# Fitting a Helical Minibinder to a DUF2000 Protein

The surface covered by this 93-residue minibinder was a largely helical, highly charged patch on a bacterial DUF2000 domain-containing protein. An arginine-rich helix ran through the patch, with acidic side chains and an exposed leucine nearby.

Target sequence: MDHDTKIGIIVRDDLQTWQKLNVTAFLVAGIAAAAPETIGEPYEDGSGNTYLFILGQPVYVFAASAEHLQRTRNRALSREVPLAIYTKDMFATSNDKDNRAVVKAVQAEDLDIVGLALRADRKTFDKIVNGLKLHA

Starting binder sequence: DAAEERRRLYRRLILRQARRVAEKLGDEDADEVVERLEEYLENYPDFDEEDLDFLDRFVDILYDGGDYYEAEKVLAEAVEHLEERARRRRRRR

Modelled complex:
Amino acid sequence: MDHDTKIGIIVRDDLQTWQKLNVTAFLVAGIAAAAPETIGEPYEDGSGNTYLFILGQPVYVFAASAEHLQRTRNRALSREVPLAIYTKDMFATSNDKDNRAVVKAVQAEDLDIVGLALRADRKTFDKIVNGLKLHA
Amino acid sequence: DAAEERRRLYRRLILRQARRVAEKLGDEDADEVVERLEEYLENYPDFDEEDLDFLDRFVDILYDGGDYYEAEKVLAEAVEHLEERARRRRRRR
């Protein structure tokens, strides 16, 4: 079935590999929660065992500079597209409450963005991510 | 609401970038463009898709290492577009 929306994850290109993986995993959860229709059906194997669902549509993963993450955030804001965000300060915390606090403490202009996730219709998505490169 | 907060944030961010250009160039033409943008933003809460296309071009010049003089020129064009739309909205229906 064709998907009318695209899902994208943008990670900062200077992160360590494990950070990129971790950031991606956390951010995609926000998309799935905000748009449950993106989640596929549960799996069953040939013996009848069942497994949890995962996303039912592709995810585009980009790598970007800090500056291009700022641009991407601004383009999503201007088009009123909700974002999931991960900031560098969140690596220094040990729980969800502290994560929320370190983001709240910083004005939007000053956030040290290391990851973003968004879902939008194809046209809007393409405008927001225009000029970014898919992660190698 | 969340959408209104995102619009307010974007307007603040675009104005900050416009001010940066004017500061870097240090000329009266750039200062006047920023003042016109500020006045527009005080009166109008949103941008339509055409507005955003103009503003995206301005932003691209800045983020892709472009000339500040080119950025100012493109910003002036965007502001003219915003003002023309405002005039049409006041005259209409």

Binder helix 1 initially lay against target Leu77, Ser78, Glu80, Ala108 and Glu109, while helix 3 presented acidic side chains to target Arg71, Arg75, Arg79 and Lys127. All structures and binding outcomes here were computed, with no affinity measurements behind them.

Each candidate was made from the best design so far, called the current lead, and compared with it. All substitutions were in the binder, and residues belong to the binder unless marked as the target's.

## 1. Ile14 to Thr

Ile14, in helix 1, had no steady contact with the target. Changing it to Thr gave a poorer predicted binder that could not be placed confidently on the target. No lost contact explained this, although the smaller, polar side chain may have weakened the binder's own packing.

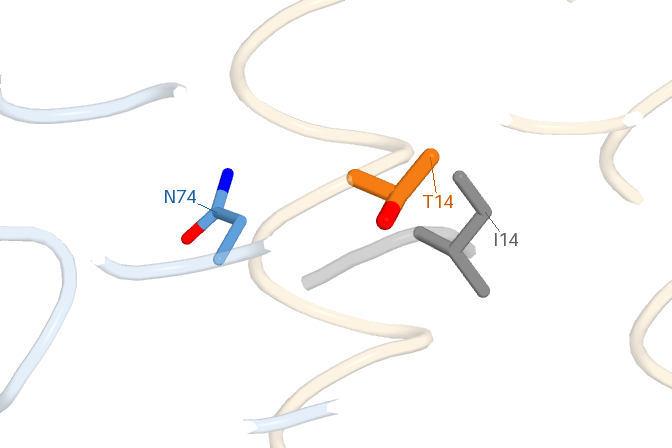
Ile14 to Thr near target Asn74, with the old side chain in gray, the new one in orange and the target in blue. Dashes in these pictures mark polar contacts in a single prediction; some don't hold up in repeat predictions, and the text doesn't count them.

## 2. Val79 to Ala

Val79, a helix 4 residue without a steady target partner, was shortened to Ala. The candidate ranked higher and became the current lead. Ala79 also stayed off the interface, but Arg6 gained a salt bridge to target Glu80, and Leu13 met target Arg73 and Asn74. Meanwhile, Arg7 let go of target Glu80, and Asp64 lost its bridge to target Arg71. Altered packing between the binder's helices may have adjusted the binding face.

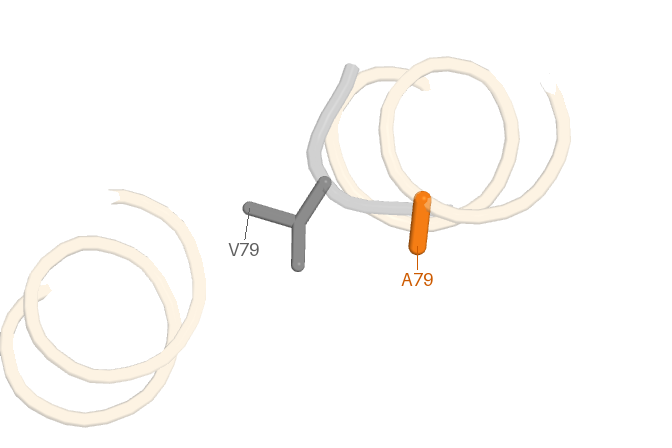
Val79 to Ala, with the old binder overlaid on the new pose and no target residue close enough to draw.

## 3. Glu23 to Ala and Lys24 to Arg

Of these helix 1 neighbors, only Lys24 engaged the target, through a salt bridge to its Glu67. The pair of substitutions was predicted to be tolerated, and the current lead was kept. Ala23 found no partner and Arg24 only grazed target Glu67, suggesting that the bridge was dispensable in this setting.

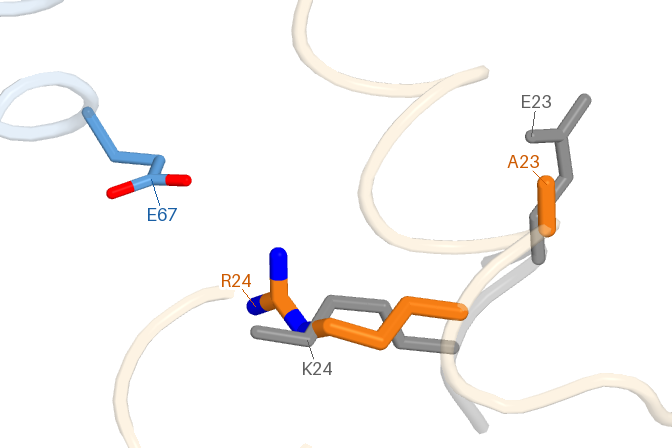
Lys24 to Arg and Glu23 to Ala, shown with target Glu67.

## 4. Asp56 to Tyr

Asp56, in helix 3, formed salt bridges with target Arg75 and Arg79, and also met the former through packing and a backbone hydrogen bond. Tyr here was predicted to be severely damaging. No reliable binding arrangement emerged, probably because a bulky, neutral ring could not replace a carboxylate shared by two positive groups.

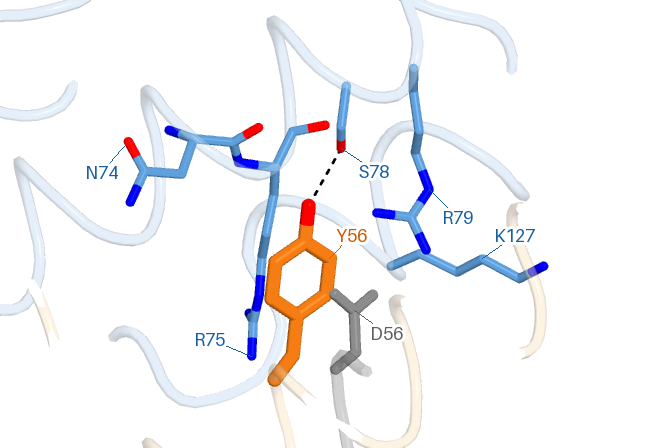
Asp56 to Tyr among target Asn74, Arg75, Ser78, Arg79 and Lys127.

## 5. Arg6 to Met and Tyr68 to Phe

Arg6, in helix 1, rested against target Leu77 and Glu80 and paired with the latter's charge, whereas Tyr68, in helix 4, had no steady target contact. The candidate ranked level with the current lead and was not adopted. Met6 kept both packing contacts without the salt bridge, and Phe68 remained unengaged. A long, flexible side chain therefore seemed sufficient at position 6.

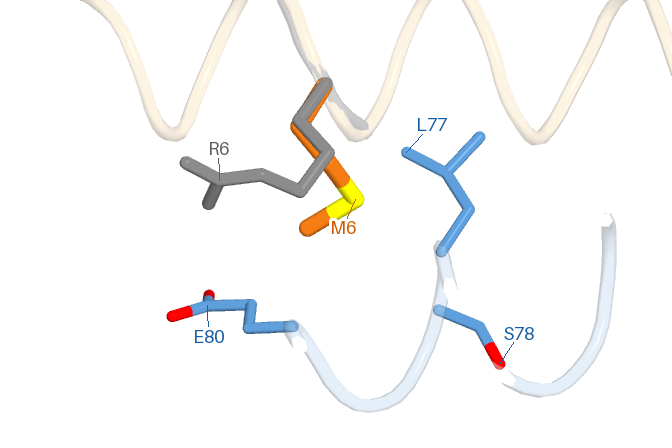
Arg6 to Met beside target Leu77, Ser78 and Glu80.

## 6. Leu52 to Phe

From helix 3, Leu52 nestled against target Ser78 and Arg79. With Phe in its place, the binder underperformed in silico, and its position on the target became uncertain. Both residues are hydrophobic, so the likely difficulty was the size and rigid shape of the ring.

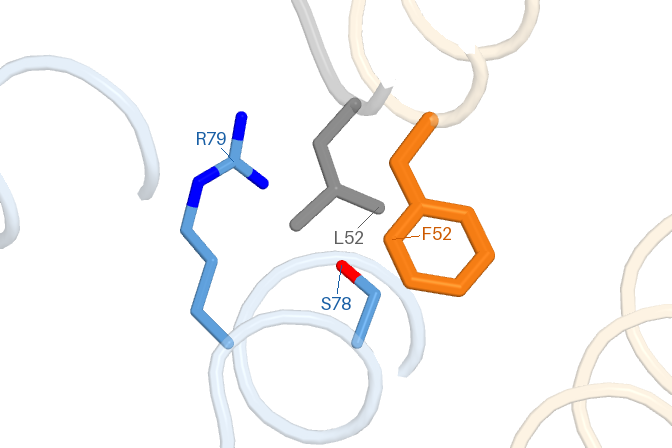
Leu52 to Phe next to target Ser78 and Arg79.

## 7. Glu5 to Gln and Glu50 to Lys

Neither Glu5 in helix 1 nor Glu50 in helix 3 touched the target consistently. Replacing both left predicted binding about the same, and the current lead stayed. Gln5 and Lys50 made no steady contacts either, suggesting that charge mattered little at these sites.

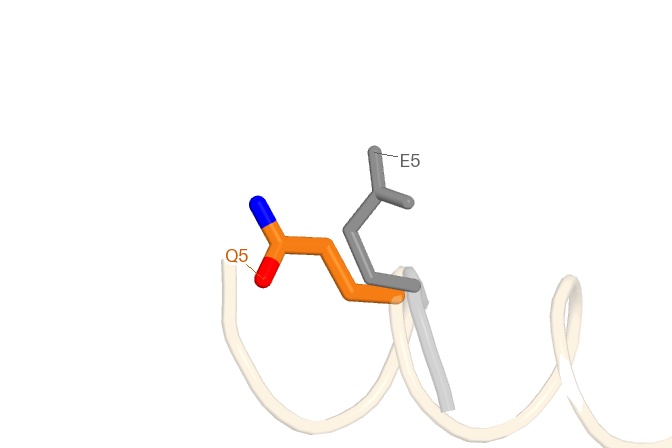
Glu5 to Gln, with no target residue within drawing distance.

## 8. Leu13 to Phe and Lys24 to Glu

In helix 1, Leu13 fitted against target Arg73, Asn74, Ala108 and Glu109, while Lys24 paired with target Glu67. The double substitution ranked far lower and yielded no dependable pose. Phe may have crowded the leucine's site, and Glu may have repelled target Glu67, but their effects could not be separated.

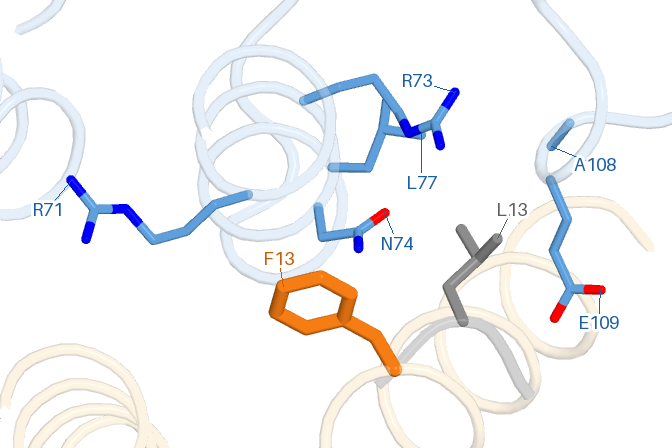
Leu13 to Phe amid target Arg71, Arg73, Asn74, Leu77, Ala108 and Glu109.

## 9. Asp56 to Asn

Asp56, the partner of target Arg75 and Arg79, was next changed to its amide. This was predicted to diminish binding sharply, and the complex could not be modelled with confidence. Asn preserves roughly the size of Asp but removes its charge. Together with the Tyr result, this pointed to negative charge as the key property here.

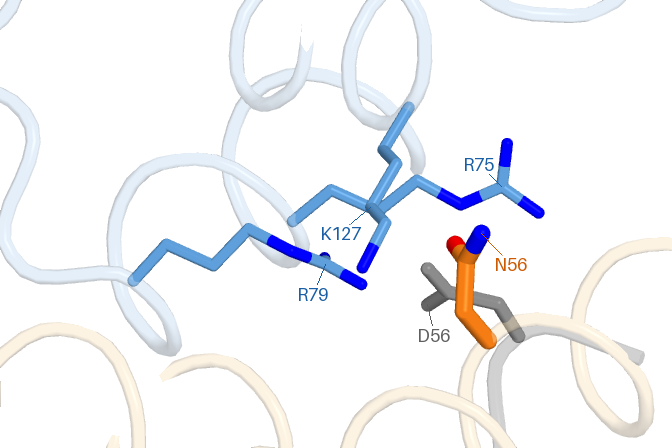
Asp56 to Asn, overlaid on the earlier design's pose, with target Arg75, Arg79 and Lys127.

## 10. Asp53 to Tyr

One helical turn from Asp56, Asp53 formed salt bridges with target Arg79 and Lys127. The Tyr candidate was a poorer predicted binder. Its new ring made no lasting target contact, and Asp56 lost its backbone hydrogen bond to target Arg75. This basic patch apparently favored a cluster of acids.

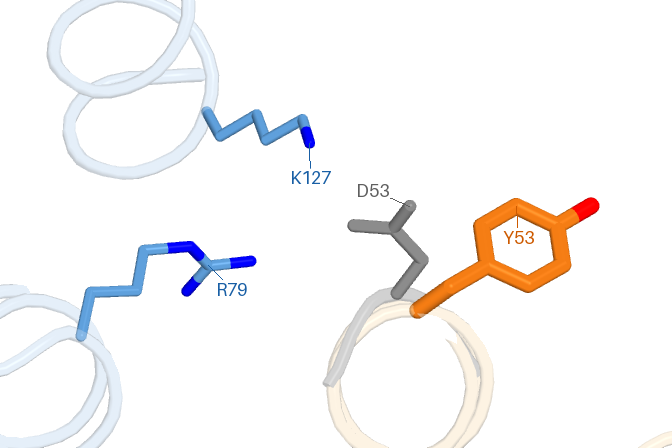
Asp53 to Tyr, shown with target Arg79 and Lys127.

## 11. Tyr63 to Met and Glu83 to Arg

Tyr63, in helix 3, leaned on target Glu67, while Glu83, in helix 4, had no steady target partner. Together the substitutions were predicted to boost binding greatly, and both entered the current lead.

Met63 lay against target Glu67, His68 and Arg71, whereas Arg83 stayed off the interface. Gln17 and Arg20 gained hydrogen bonds to the backbones of target Glu67 and Glu109, respectively, and Leu13 lost contact with target Asn74. Flexible Met may have let the helices settle more favorably, but an indirect contribution from Arg83 could not be excluded.

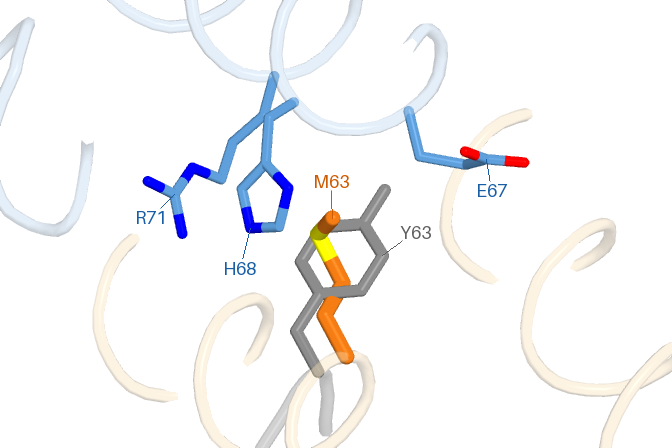
Tyr63 to Met beside target Glu67, His68 and Arg71.

## 12. Gln17 to Arg

Gln17, in helix 1, touched target Arg71 and hydrogen-bonded to target Asn74 and the backbone of target Glu67. Substituting Arg made the candidate rank far lower, with no trustworthy placement. The longer side chain probably disrupted those bonds while bringing positive charge close to the target's arginines.

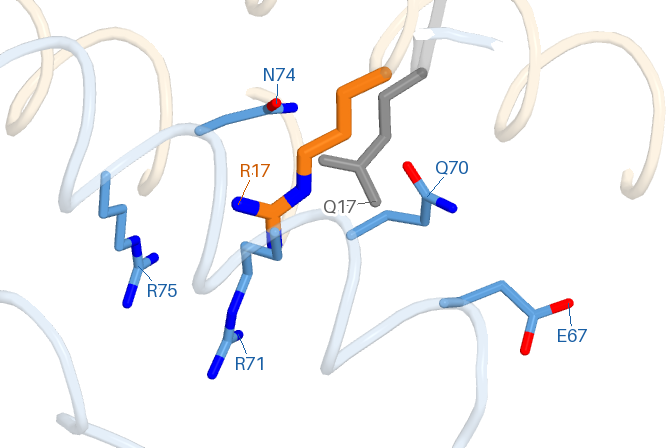
Gln17 to Arg, overlaid on the earlier design's pose, with target Glu67, Gln70, Arg71, Asn74 and Arg75.

## 13. Tyr10 to Ile

Tyr10, in helix 1, covered target Asn74, Leu77 and Ser78. The change to Ile was predicted to be highly damaging. The binder shifted, Ile10 made no steady target contact, and Arg6 lost its hold on target Leu77 and Glu80. Ile branches close to the backbone, and that shape may have fitted poorly where the helices met.

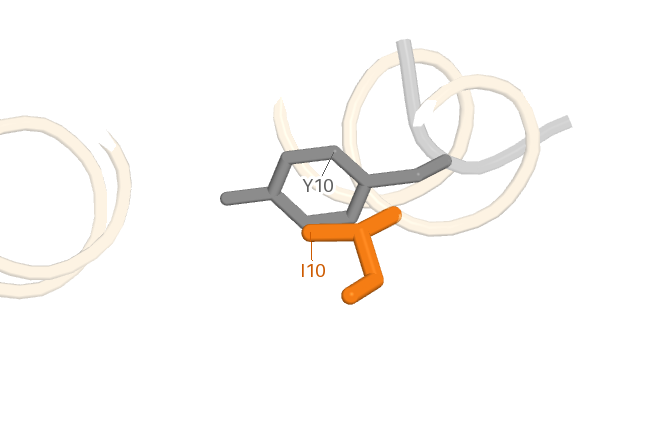
Tyr10 to Ile, with the old binder overlaid on the new pose and no target residue near enough to show.

## 14. Met63 to Asp

Met63, lying against target Glu67, His68 and Arg71, was exchanged for Asp. A far poorer predicted binder resulted, without a well-defined pose. The short carboxylate probably could not reproduce the packing of Met and may have repelled target Glu67, even though acids suited other parts of helix 3.

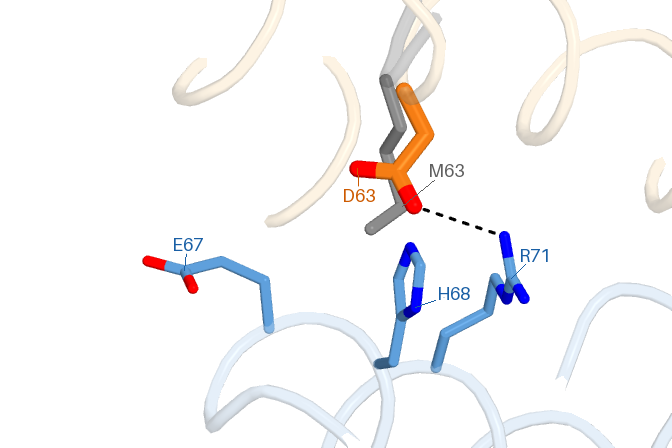
Met63 to Asp near target Glu67, His68 and Arg71.

## 15. Arg6 to Met and Tyr10 to Gly

Arg6 contacted target Leu77 and Glu80, and Tyr10 spanned target Asn74, Leu77 and Ser78. Replacing both was predicted to be tolerated, though neither change was carried forward. Met6 retained the packing of Arg6, while Gly10 scarcely reached the tyrosine's partners. Ala3 and Arg7 now met target Glu80, with Arg7 forming a salt bridge. Arg16 lost its bridge to target Asp110, and Asp56 its backbone hydrogen bond to target Arg75.

The new contacts may have offset the losses. At least alongside Met6, the ring was dispensable, which suggested that Ile had done more than remove it.

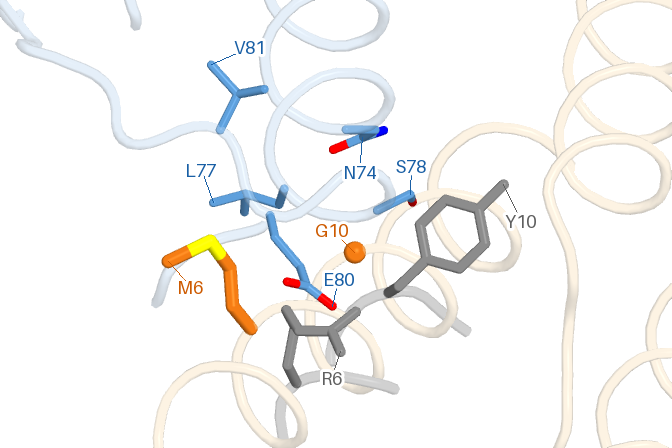
Arg6 to Met and Tyr10 to Gly, with target Asn74, Leu77, Ser78, Glu80 and Val81.

## 16. Ile14 to Leu

In the current lead, Ile14 only brushed target Asn74. The Leu candidate ranked about the same and was set aside. Leu14 made the same glancing contact. Unlike Thr, it preserved hydrophobic bulk, consistent with a role in the binder's own packing.

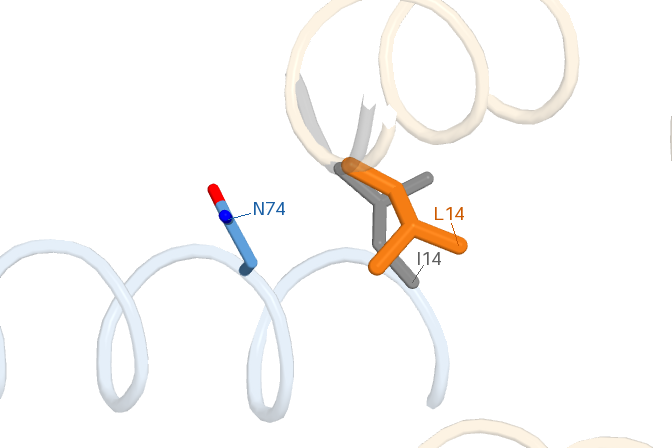
Ile14 to Leu near target Asn74.

## 17. Arg12 to Phe and Asp56 to Tyr

Arg12, in helix 1, formed a salt bridge with target Glu109, and Asp56 still held target Arg75 and Arg79. This candidate underperformed badly in silico and had no convincing pose. Tyr56 alone had been very unfavorable in an earlier lead and could account for the result, leaving the effect of Phe12 unknown.

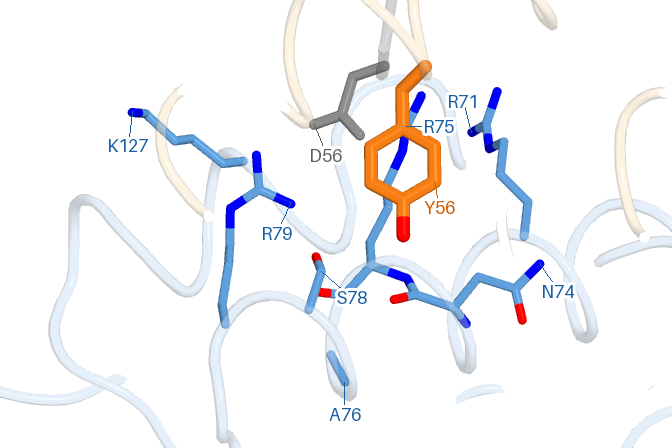
Asp56 to Tyr, overlaid on the earlier design's pose, with target residues including Arg75, Arg79 and Lys127.

## 18. Lys24 to Arg and Asp64 to Glu

Lys24 paired with target Glu67, while Asp64, in helix 3, had no steady target contact. These conservative substitutions were predicted to be advantageous, and the candidate became the current lead. Arg24 kept the salt bridge and added packing against target Glu67, whereas Glu64 remained unengaged. Gln17 gained contact with target Gln70, and Glu49 lost a bridge to target Lys123.

The broad guanidinium group of Arg may have helped. However, Arg24 had brought no gain alongside Ala23 in an earlier lead, so it could not be given sole credit.

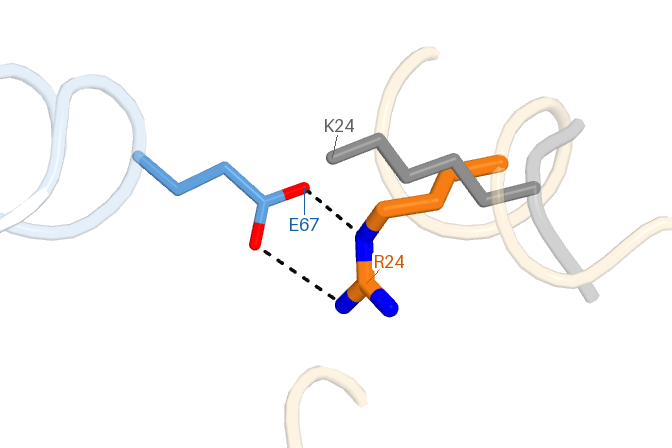
Lys24 to Arg beside target Glu67.

## 19. Arg20 to Glu and Met63 to Tyr

Arg20, in helix 1, hydrogen-bonded to the backbone of target Glu109 and formed a salt bridge with target Asp110. Met63 contacted target Glu67, His68 and Arg71. With both replaced, the candidate ranked far lower.

Glu20 had no steady partner, while Tyr63 kept the methionine's contacts and added a hydrogen bond to the backbone of target Glu67. Gln17 lost its own bond to that backbone and its contact with target Gln70, and Arg24 lost its packing against target Glu67. Charge reversal beside two target acids was a plausible cause, although Tyr63 may also have displaced its neighbors.

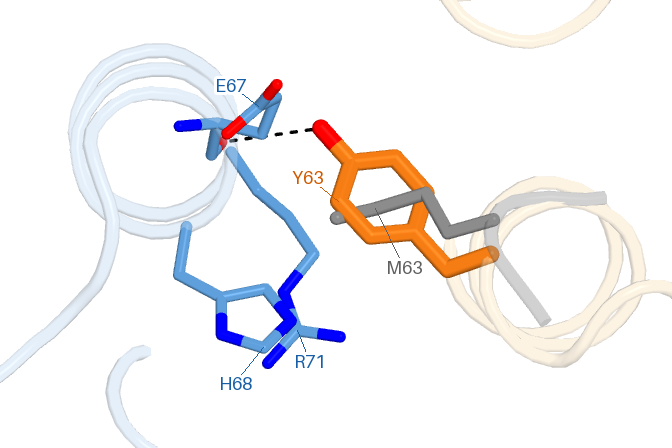
Met63 to Tyr among target Glu67, His68 and Arg71.

## The final design

Candidate 18 was the best overall, a far better predicted binder than the starting design, with a confidently modelled interface. It carried Lys24 to Arg, Tyr63 to Met, Asp64 to Glu, Val79 to Ala and Glu83 to Arg.

Final binder sequence: DAAEERRRLYRRLILRQARRVAERLGDEDADEVVERLEEYLENYPDFDEEDLDFLDRFVDILMEGGDYYEAEKVLAEAAEHLRERARRRRRRR

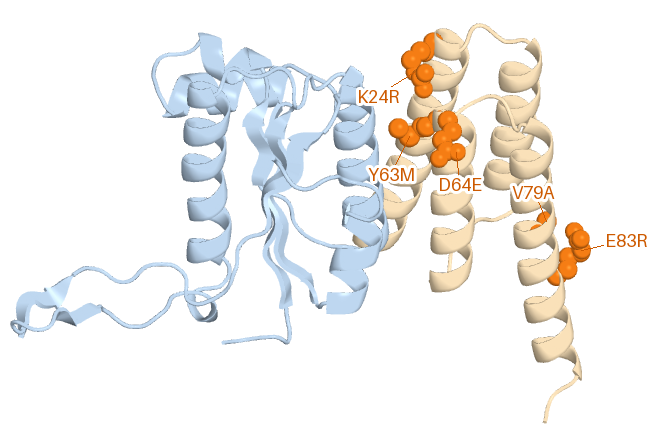
The final complex, with the target in pale blue, the binder in pale orange and side chains that differ from the start as orange spheres.

## What this target wanted from a binder

The predictions favored acids on helix 3 facing target Arg71, Arg75, Arg79 and Lys127. The evidence was strongest for Asp56, followed by Asp53, while Glu49 and Asp60 formed salt bridges but were never varied. Beside these acids, nonaromatic hydrophobic residues were favored: Leu at position 52 and, less cleanly isolated, Met at 63.

On helix 1, the favored design placed Leu13 against the target and used neutral Gln17 for hydrogen bonding. Arg12, Arg16, Arg20 and Arg24 complemented target Glu109, Asp110 and Glu67, although no substitution isolated their individual contributions. Position 6 accepted Arg or Met, position 14 accepted Ile or Leu, and position 10 accepted Tyr or, alongside Met6, Gly. Away from the interface, Ala was preferred to Val at 79.

The predictions argued against neutralizing Asp53 or Asp56 and against introducing Phe52, Asp63, Arg17, Ile10 or Thr14. Paired substitutions also cast doubt on Phe13 and on acids at positions 20 and 24, where the binder faced the target's own negative charges.